# A nanobody against PqqD, side chain by side chain

Let's begin with an arginine. It sits on a strand of our target, coenzyme PQQ synthesis protein D (PqqD) from Bacteroidota, where it meets two aspartates and a phenylalanine from a nanobody. Every structure and binding effect I describe is computed, and none is measured at the bench.

Here is the target: MKLTQGTLDKLSDILGQSDYIVRYERGNFQSGWCLLESKKVVVLNKYLDLEGKINTLLDLIPQVSIDIDKLTHESQLLYDDIIKKANLIDPA

And here is the starting nanobody: QVQLQESGGGLVQAGGSLRLSCAVSGITVDDNIMYWYRQAPGKQRELVAIIFSDGDTIYADSAKGRFTISRDNTKNTVYLQMDNLKPEDTAVYYCNAKYGSGQYWGQGTQVTVSS

Folding the sequences together gives this model.
Amino acid sequence: MKLTQGTLDKLSDILGQSDYIVRYERGNFQSGWCLLESKKVVVLNKYLDLEGKINTLLDLIPQVSIDIDKLTHESQLLYDDIIKKANLIDPA
Amino acid sequence: QVQLQESGGGLVQAGGSLRLSCAVSGITVDDNIMYWYRQAPGKQRELVAIIFSDGDTIYADSAKGRFTISRDNTKNTVYLQMDNLKPEDTAVYYCNAKYGSGQYWGQGTQVTVSS
């Protein structure tokens, strides 16, 4: 996986296609996600470097609800790869 | 050390209004994301409103149009103005901040809306 802005954008697209609001915020906090009923929000620490932002999204995406039917073909291929790698770490 | 203390709750008739306050020490409300949660009896605690460091806000659908989160940076205080209150708004209301590796809660303030 390339550690580029393009990679970060593709990961963000997966979340955006499931209607997540992604915000980059200053402050001293751990990145995470929250729900306001139907609204889904991911909050990233903007002081993370590019690798930190990418790794945060790679950790978050398996933990959140993704509407697979709304993913573009490119996004679905990336999502499937992310989930496959996460399942190898967390066997049944 | 980060401390949060809510106030302003009480008993109000449906259609009425209340303003909750959250006095904050140890962090500044304009440099941190501030949250209001509520917990009704027998239910899970739920997020009601967010105010981001830039002042932008997001609300739960059940609160939108009736509740307003705001802050006063000189008093280091966060507010929740609640208008047109309904019996289903009855809950303990908590302010919350995430800072460092943890998160911080006040002790909560009870809001009771009678029909």

Numbering runs sequentially along each chain, without an antibody scheme. Our arginine is target Arg23, and its partners are Phe52, Asp54 and Asp56 in the binder's second binding loop, CDR2. CDR1 meets target Glu25, Arg26 and Phe29, CDR3 meets target Asn28, and the framework lies along the target from Cys34 to Lys39. Each variant is built on the best design so far, the working design, and compared with it.

## CDR1, CDR2 and the target's arginines

If the binder is given Asp31→Trp + Asp56→Trp + Ser101→Gly, it will likely bind far worse. Binder Asp31 and Asp56 form salt bridges with target Arg26 and Arg23 respectively, while Ser101 only grazes target Gln30. The variant has no reliable placement. Trading two complementary charges for bulky neutral rings is a plausible cause, though we cannot separate the substitutions.

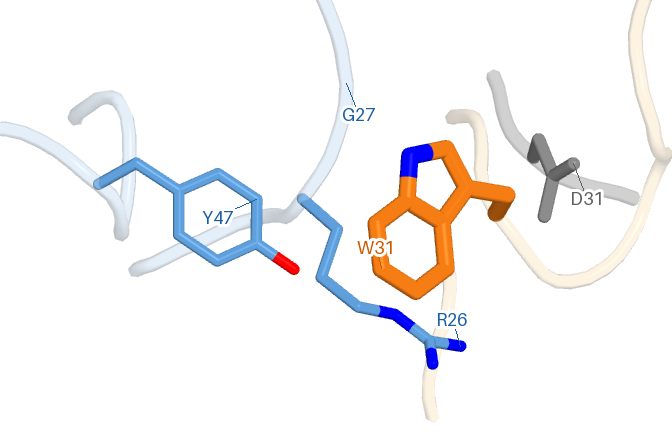
Asp31→Trp beside target Arg26, Gly27 and Tyr47, with the old side chain gray, the new one orange and the target blue. Each close-up shows one of several predicted models, with close polar atoms joined by dashes; a bond that most other predictions lack is treated as absent in the text.

With Asn32→Thr, the predicted affinity falls sharply. Binder Asn32, in CDR1, has no steady contact with the target, yet threonine here leaves the binding mode uncertain. The contacts don't explain this; perhaps a branched side chain alters the loop's shape.

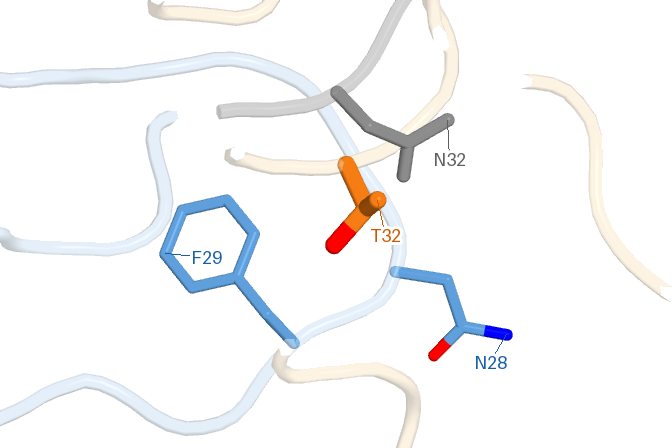
Asn32→Thr near target Asn28 and Phe29.

Next we evaluate Asp31→Tyr + Phe52→Ile + Asp56→Leu, which is predicted to bind far more weakly than the working design. The same two salt-bridging groups go, along with the binder ring that rests against target Arg23 and Glu25. No dependable complex emerges, possibly because uncharged replacements suit this charged patch poorly.

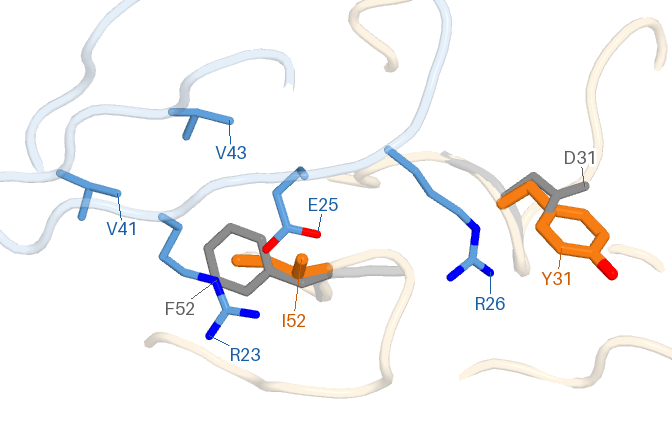
Phe52→Ile and Asp31→Tyr, overlaid on the working design's pose, with target Arg23, Glu25 and Arg26.

Note that Asp30→Ala + Phe52→Ser + Tyr99→Phe is expected to weaken the complex greatly. Its geometry is unresolved, so we reason from the old contacts. Binder Asp30 has a backbone hydrogen bond with target Arg26, and Tyr99 leans on target Asn28. Both contacts might survive, whereas serine can hardly fill the space of Phe52, my tentative suspect.

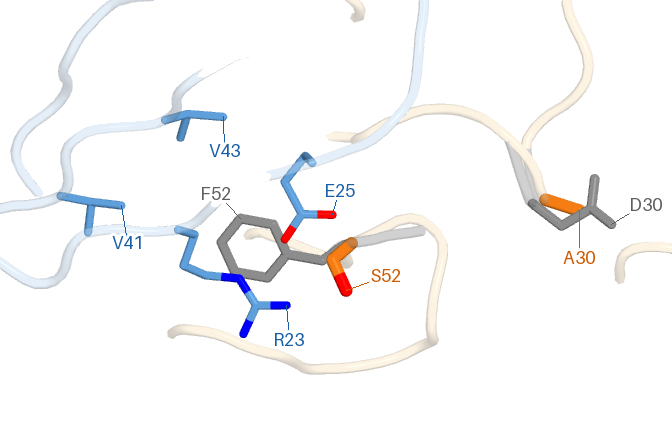
Phe52→Ser and Asp30→Ala, overlaid on the working design's pose, with target Arg23, Glu25, Val41 and Val43.

Give the binder Asp31→Glu + Ile50→Glu + Ser101→Arg, and it will likely bind much worse. This lengthens the partner of target Arg26, puts a charge where Ile50 touches target Leu36, and adds bulk near target Gln30. An acid against leucine could be costly, but without a trustworthy structure that remains an inference.

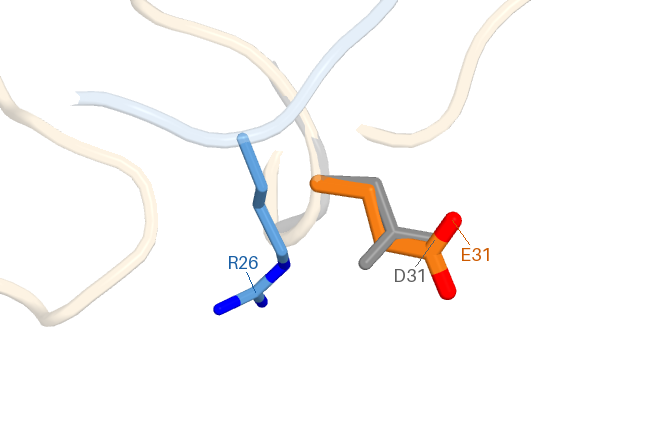
Asp31→Glu, overlaid on the working design's pose, with target Arg26.

## Along the strand from target Ile21 to Glu25

With Asn32→Thr + Ile33→Pro + Ile58→Leu, the predicted affinity rises, and this becomes the working design. In CDR1, Thr32 now brushes target Arg26, Gly27 and Phe29, while Pro33 keeps the contact with target Glu25 but gives up Phe29. In CDR2, Leu58 stays against target Ile21, though both it and Ile50 lose target Leu36.

Meanwhile, binder Ser53 gains backbone hydrogen bonds with target Glu25 and Arg26, suggesting that the loops settle more favorably. No single substitution gets the credit. Remember that Thr32 alone is strongly unfavorable, so context matters.

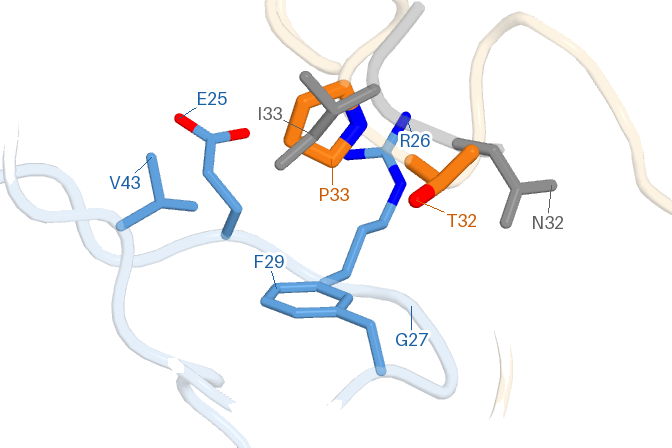
Ile33→Pro and Asn32→Thr with target Glu25, Arg26, Gly27 and Phe29.

We evaluate Asp54→Pro + Asp56→Asn + Ser101→Arg, and the computed binding is far weaker than the working design's. Both acids that pair with target Arg23 disappear, CDR3 gains a positive charge, and the binder finds no convincing position. Leaving that arginine without its counter-charges is a likely contributor.

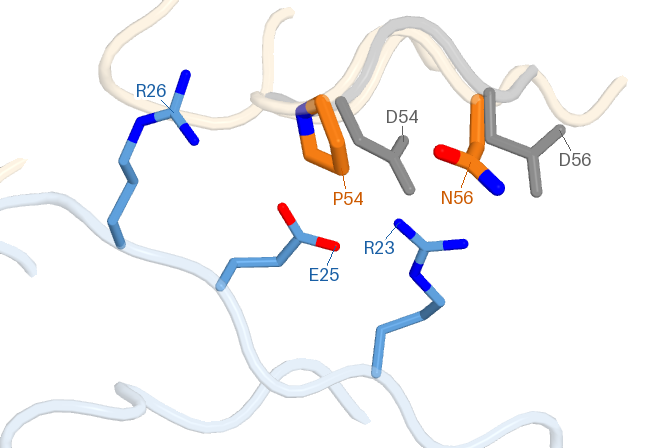
Asp54→Pro and Asp56→Asn, overlaid on the working design's pose, with target Arg23, Glu25 and Arg26.

Leu58→His is expected to weaken the complex severely. Binder Leu58 makes a hydrophobic contact with target Ile21, and with histidine the complex cannot be placed reliably. Since isoleucine and leucine both fit here, I infer that this spot prefers an aliphatic side chain to a polar ring.

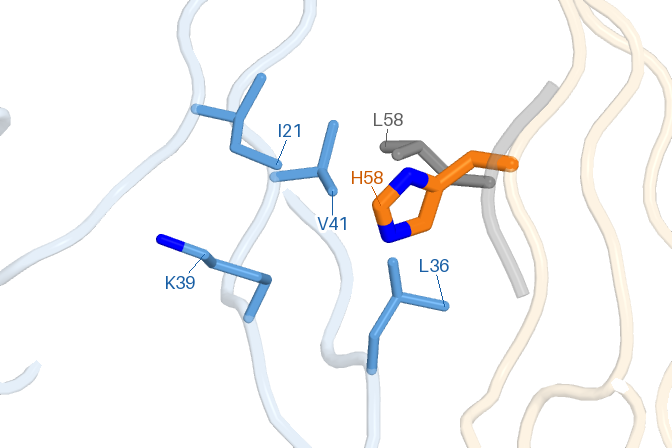
Leu58→His among target Ile21, Leu36, Lys39 and Val41.

## Around target Glu25, Arg26 and Phe29

If the binder receives Asp31→Glu + Lys98→Arg + Tyr99→Phe, it will likely bind far worse. Binder Asp31 lies against target Arg26 and pairs with its charge; Glu31 merely skims Arg26 and Gly27. In CDR3, Arg98 keeps lysine's faint contacts with target Asn28 and Phe29 and adds equally faint ones with Trp33 and Cys34. Binder Phe99 still rests on Asn28. The lost salt bridge looks the likeliest cause: keeping a charge need not keep its geometry.

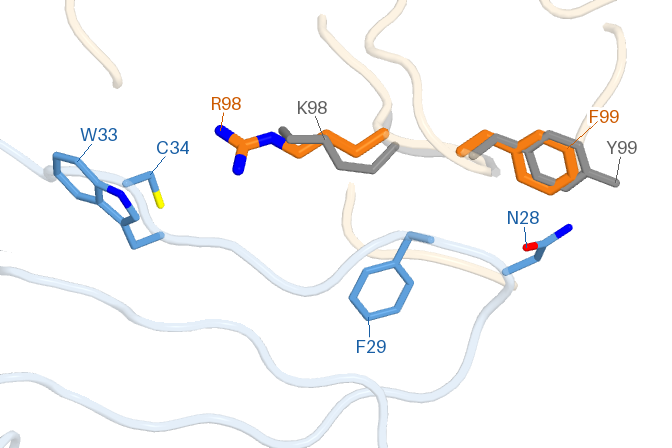
Lys98→Arg and Tyr99→Phe with target Asn28, Phe29, Trp33 and Cys34.

With Pro33→Gln, the modelled affinity rises, and we carry the glutamine forward. Proline contacts target Glu25, while glutamine reaches both Glu25 and Phe29. Its methylenes and neutral amide may suit a spot between an acid and an aromatic ring. Elsewhere, framework Leu47 gains a contact with target Leu35, and binder Asp54 comes close to the like charge of target Glu25.

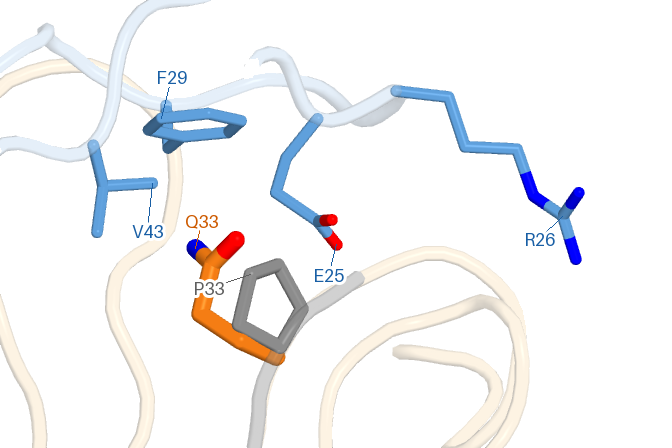
Pro33→Gln with target Glu25, Arg26, Phe29 and Val43.

Now we evaluate Gln33→Ala + Asp56→Glu + Lys98→Ile, predicted to bind much more weakly than the working design. Binder Ala33 keeps target Glu25 but loses Phe29. Glu56 retains the salt bridge to target Arg23 and also lies against it, while Ile98 only grazes target Phe29 and Gln30. Binder Asp31, though unchanged, loses its salt bridge to target Arg26. Either loss could contribute.

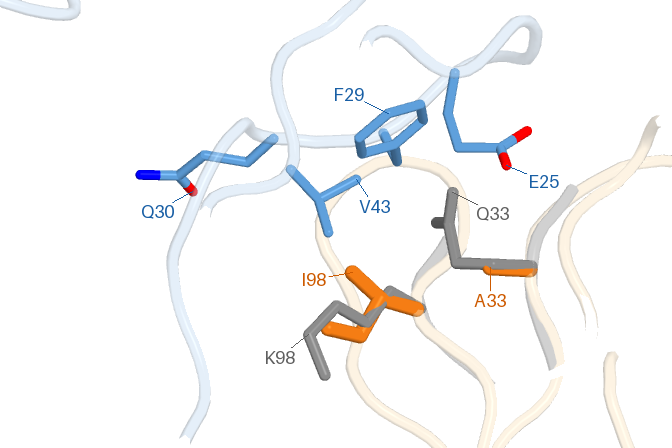
Gln33→Ala and Lys98→Ile with target Glu25, Phe29 and Gln30.

Note that Gln33→Asn is expected to weaken the complex greatly. The amide is one methylene shorter, and no clear binding mode remains. It may fail to span target Glu25 and Phe29, but proline also misses Phe29 and is tolerated, so loop shape or amide placement probably matters too.

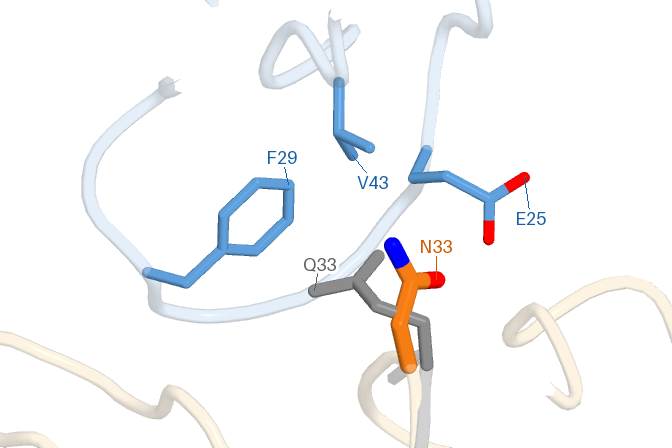
Gln33→Asn, overlaid on the working design's pose, with target Glu25, Phe29 and Val43.

Given Gln33→Met + Asp54→Gln + Lys98→Phe, the binder will likely bind far worse. It loses the amide beside target Glu25 and one charge facing target Arg23, and gains a ring where lysine scarcely reaches target Asn28 and Phe29. The resulting arrangement is too uncertain to tell us which matters most.

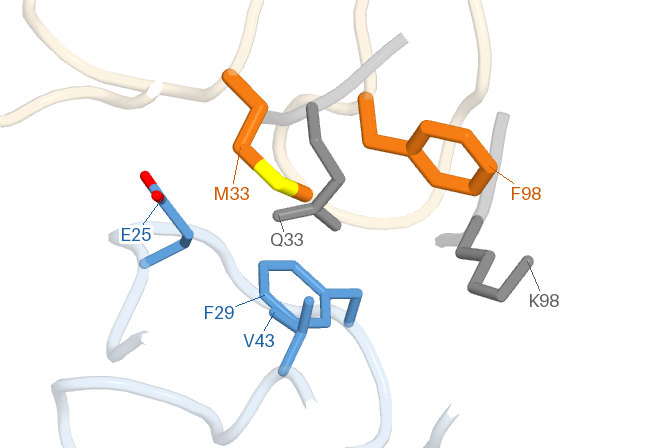
Gln33→Met and Lys98→Phe with target Glu25, Phe29 and Val43.

## Polar groups in CDR2 and CDR3

With Asp54→Glu, the predicted affinity stays about where it was. Binder Asp54 pairs with target Arg23 but sits near the negative Glu25. Glutamate pairs with target Arg26 instead and avoids that close approach. The exchange appears to be even, and the working design keeps aspartate.

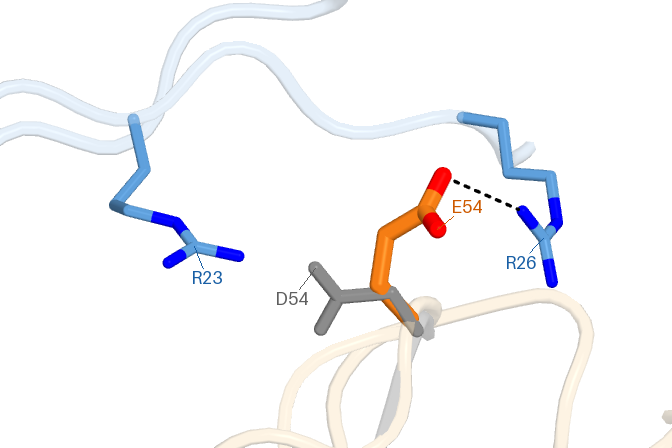
Asp54→Glu with target Arg23 and Arg26.

We evaluate Tyr99→Phe alone, and it is predicted to bind about as strongly as the working design. Either ring rests on target Asn28, so the hydroxyl seems dispensable. That points toward the other substitutions in the earlier combinations containing Phe99. Tyrosine stays.

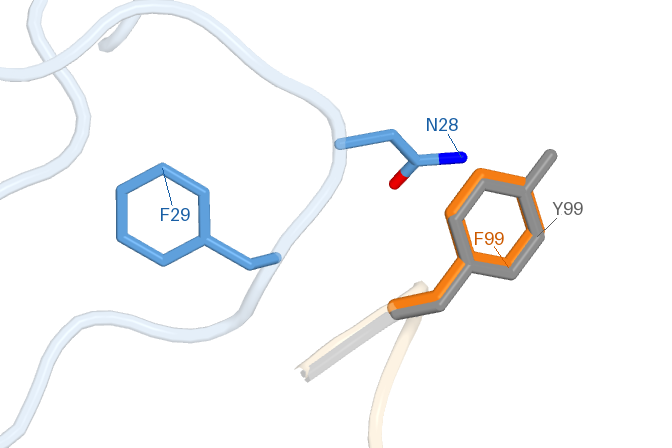
Tyr99→Phe with target Asn28 and Phe29.

Tyr59→Asn is expected to leave the complex's strength essentially unchanged. This CDR2 position keeps its backbone hydrogen bond with target Lys39, which plausibly explains the tolerance. Binder Leu47 loses its contact with target Leu35 at no evident cost. We retain tyrosine.

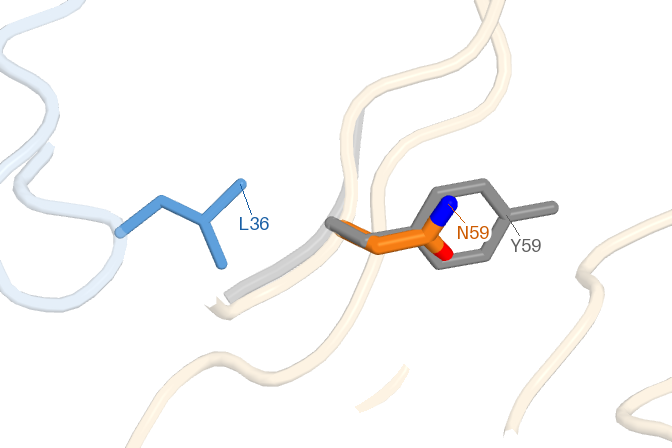
Tyr59→Asn near target Leu36.

## The whole interface

The best design overall carries Asn32→Thr + Ile33→Gln + Ile58→Leu. It is predicted to bind far better than the start, with moderate confidence in the modelled interface.

Here is its sequence: QVQLQESGGGLVQAGGSLRLSCAVSGITVDDTQMYWYRQAPGKQRELVAIIFSDGDTLYADSAKGRFTISRDNTKNTVYLQMDNLKPEDTAVYYCNAKYGSGQYWGQGTQVTVSS

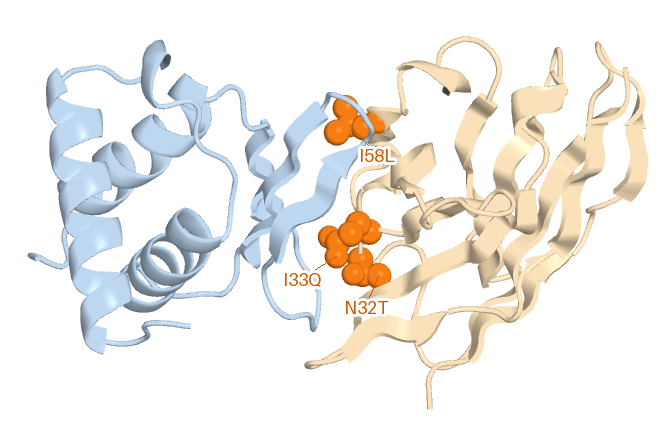
The final complex, with the target pale blue, the binder pale orange and side chains that differ from the start as orange spheres.

So what does this target want? The predictions favor acids facing its arginines: binder Asp31 for target Arg26, and binder Asp54 and Asp56 for target Arg23, with the binder's Phe52 ring alongside. They favor glutamine at binder position 33, against target Glu25 and Phe29, and an aliphatic residue at 58, against target Ile21. Binder Leu47, Ser53, Asp61, Ser62 and Gly100 supply further contacts, though no substitution tests them.

The predictions tolerate glutamate at binder position 54, asparagine at 59 and phenylalanine at 99. They disfavor asparagine at 33, histidine at 58, threonine at 32 introduced alone, and combinations that remove Phe52 or break the salt bridges to the arginines.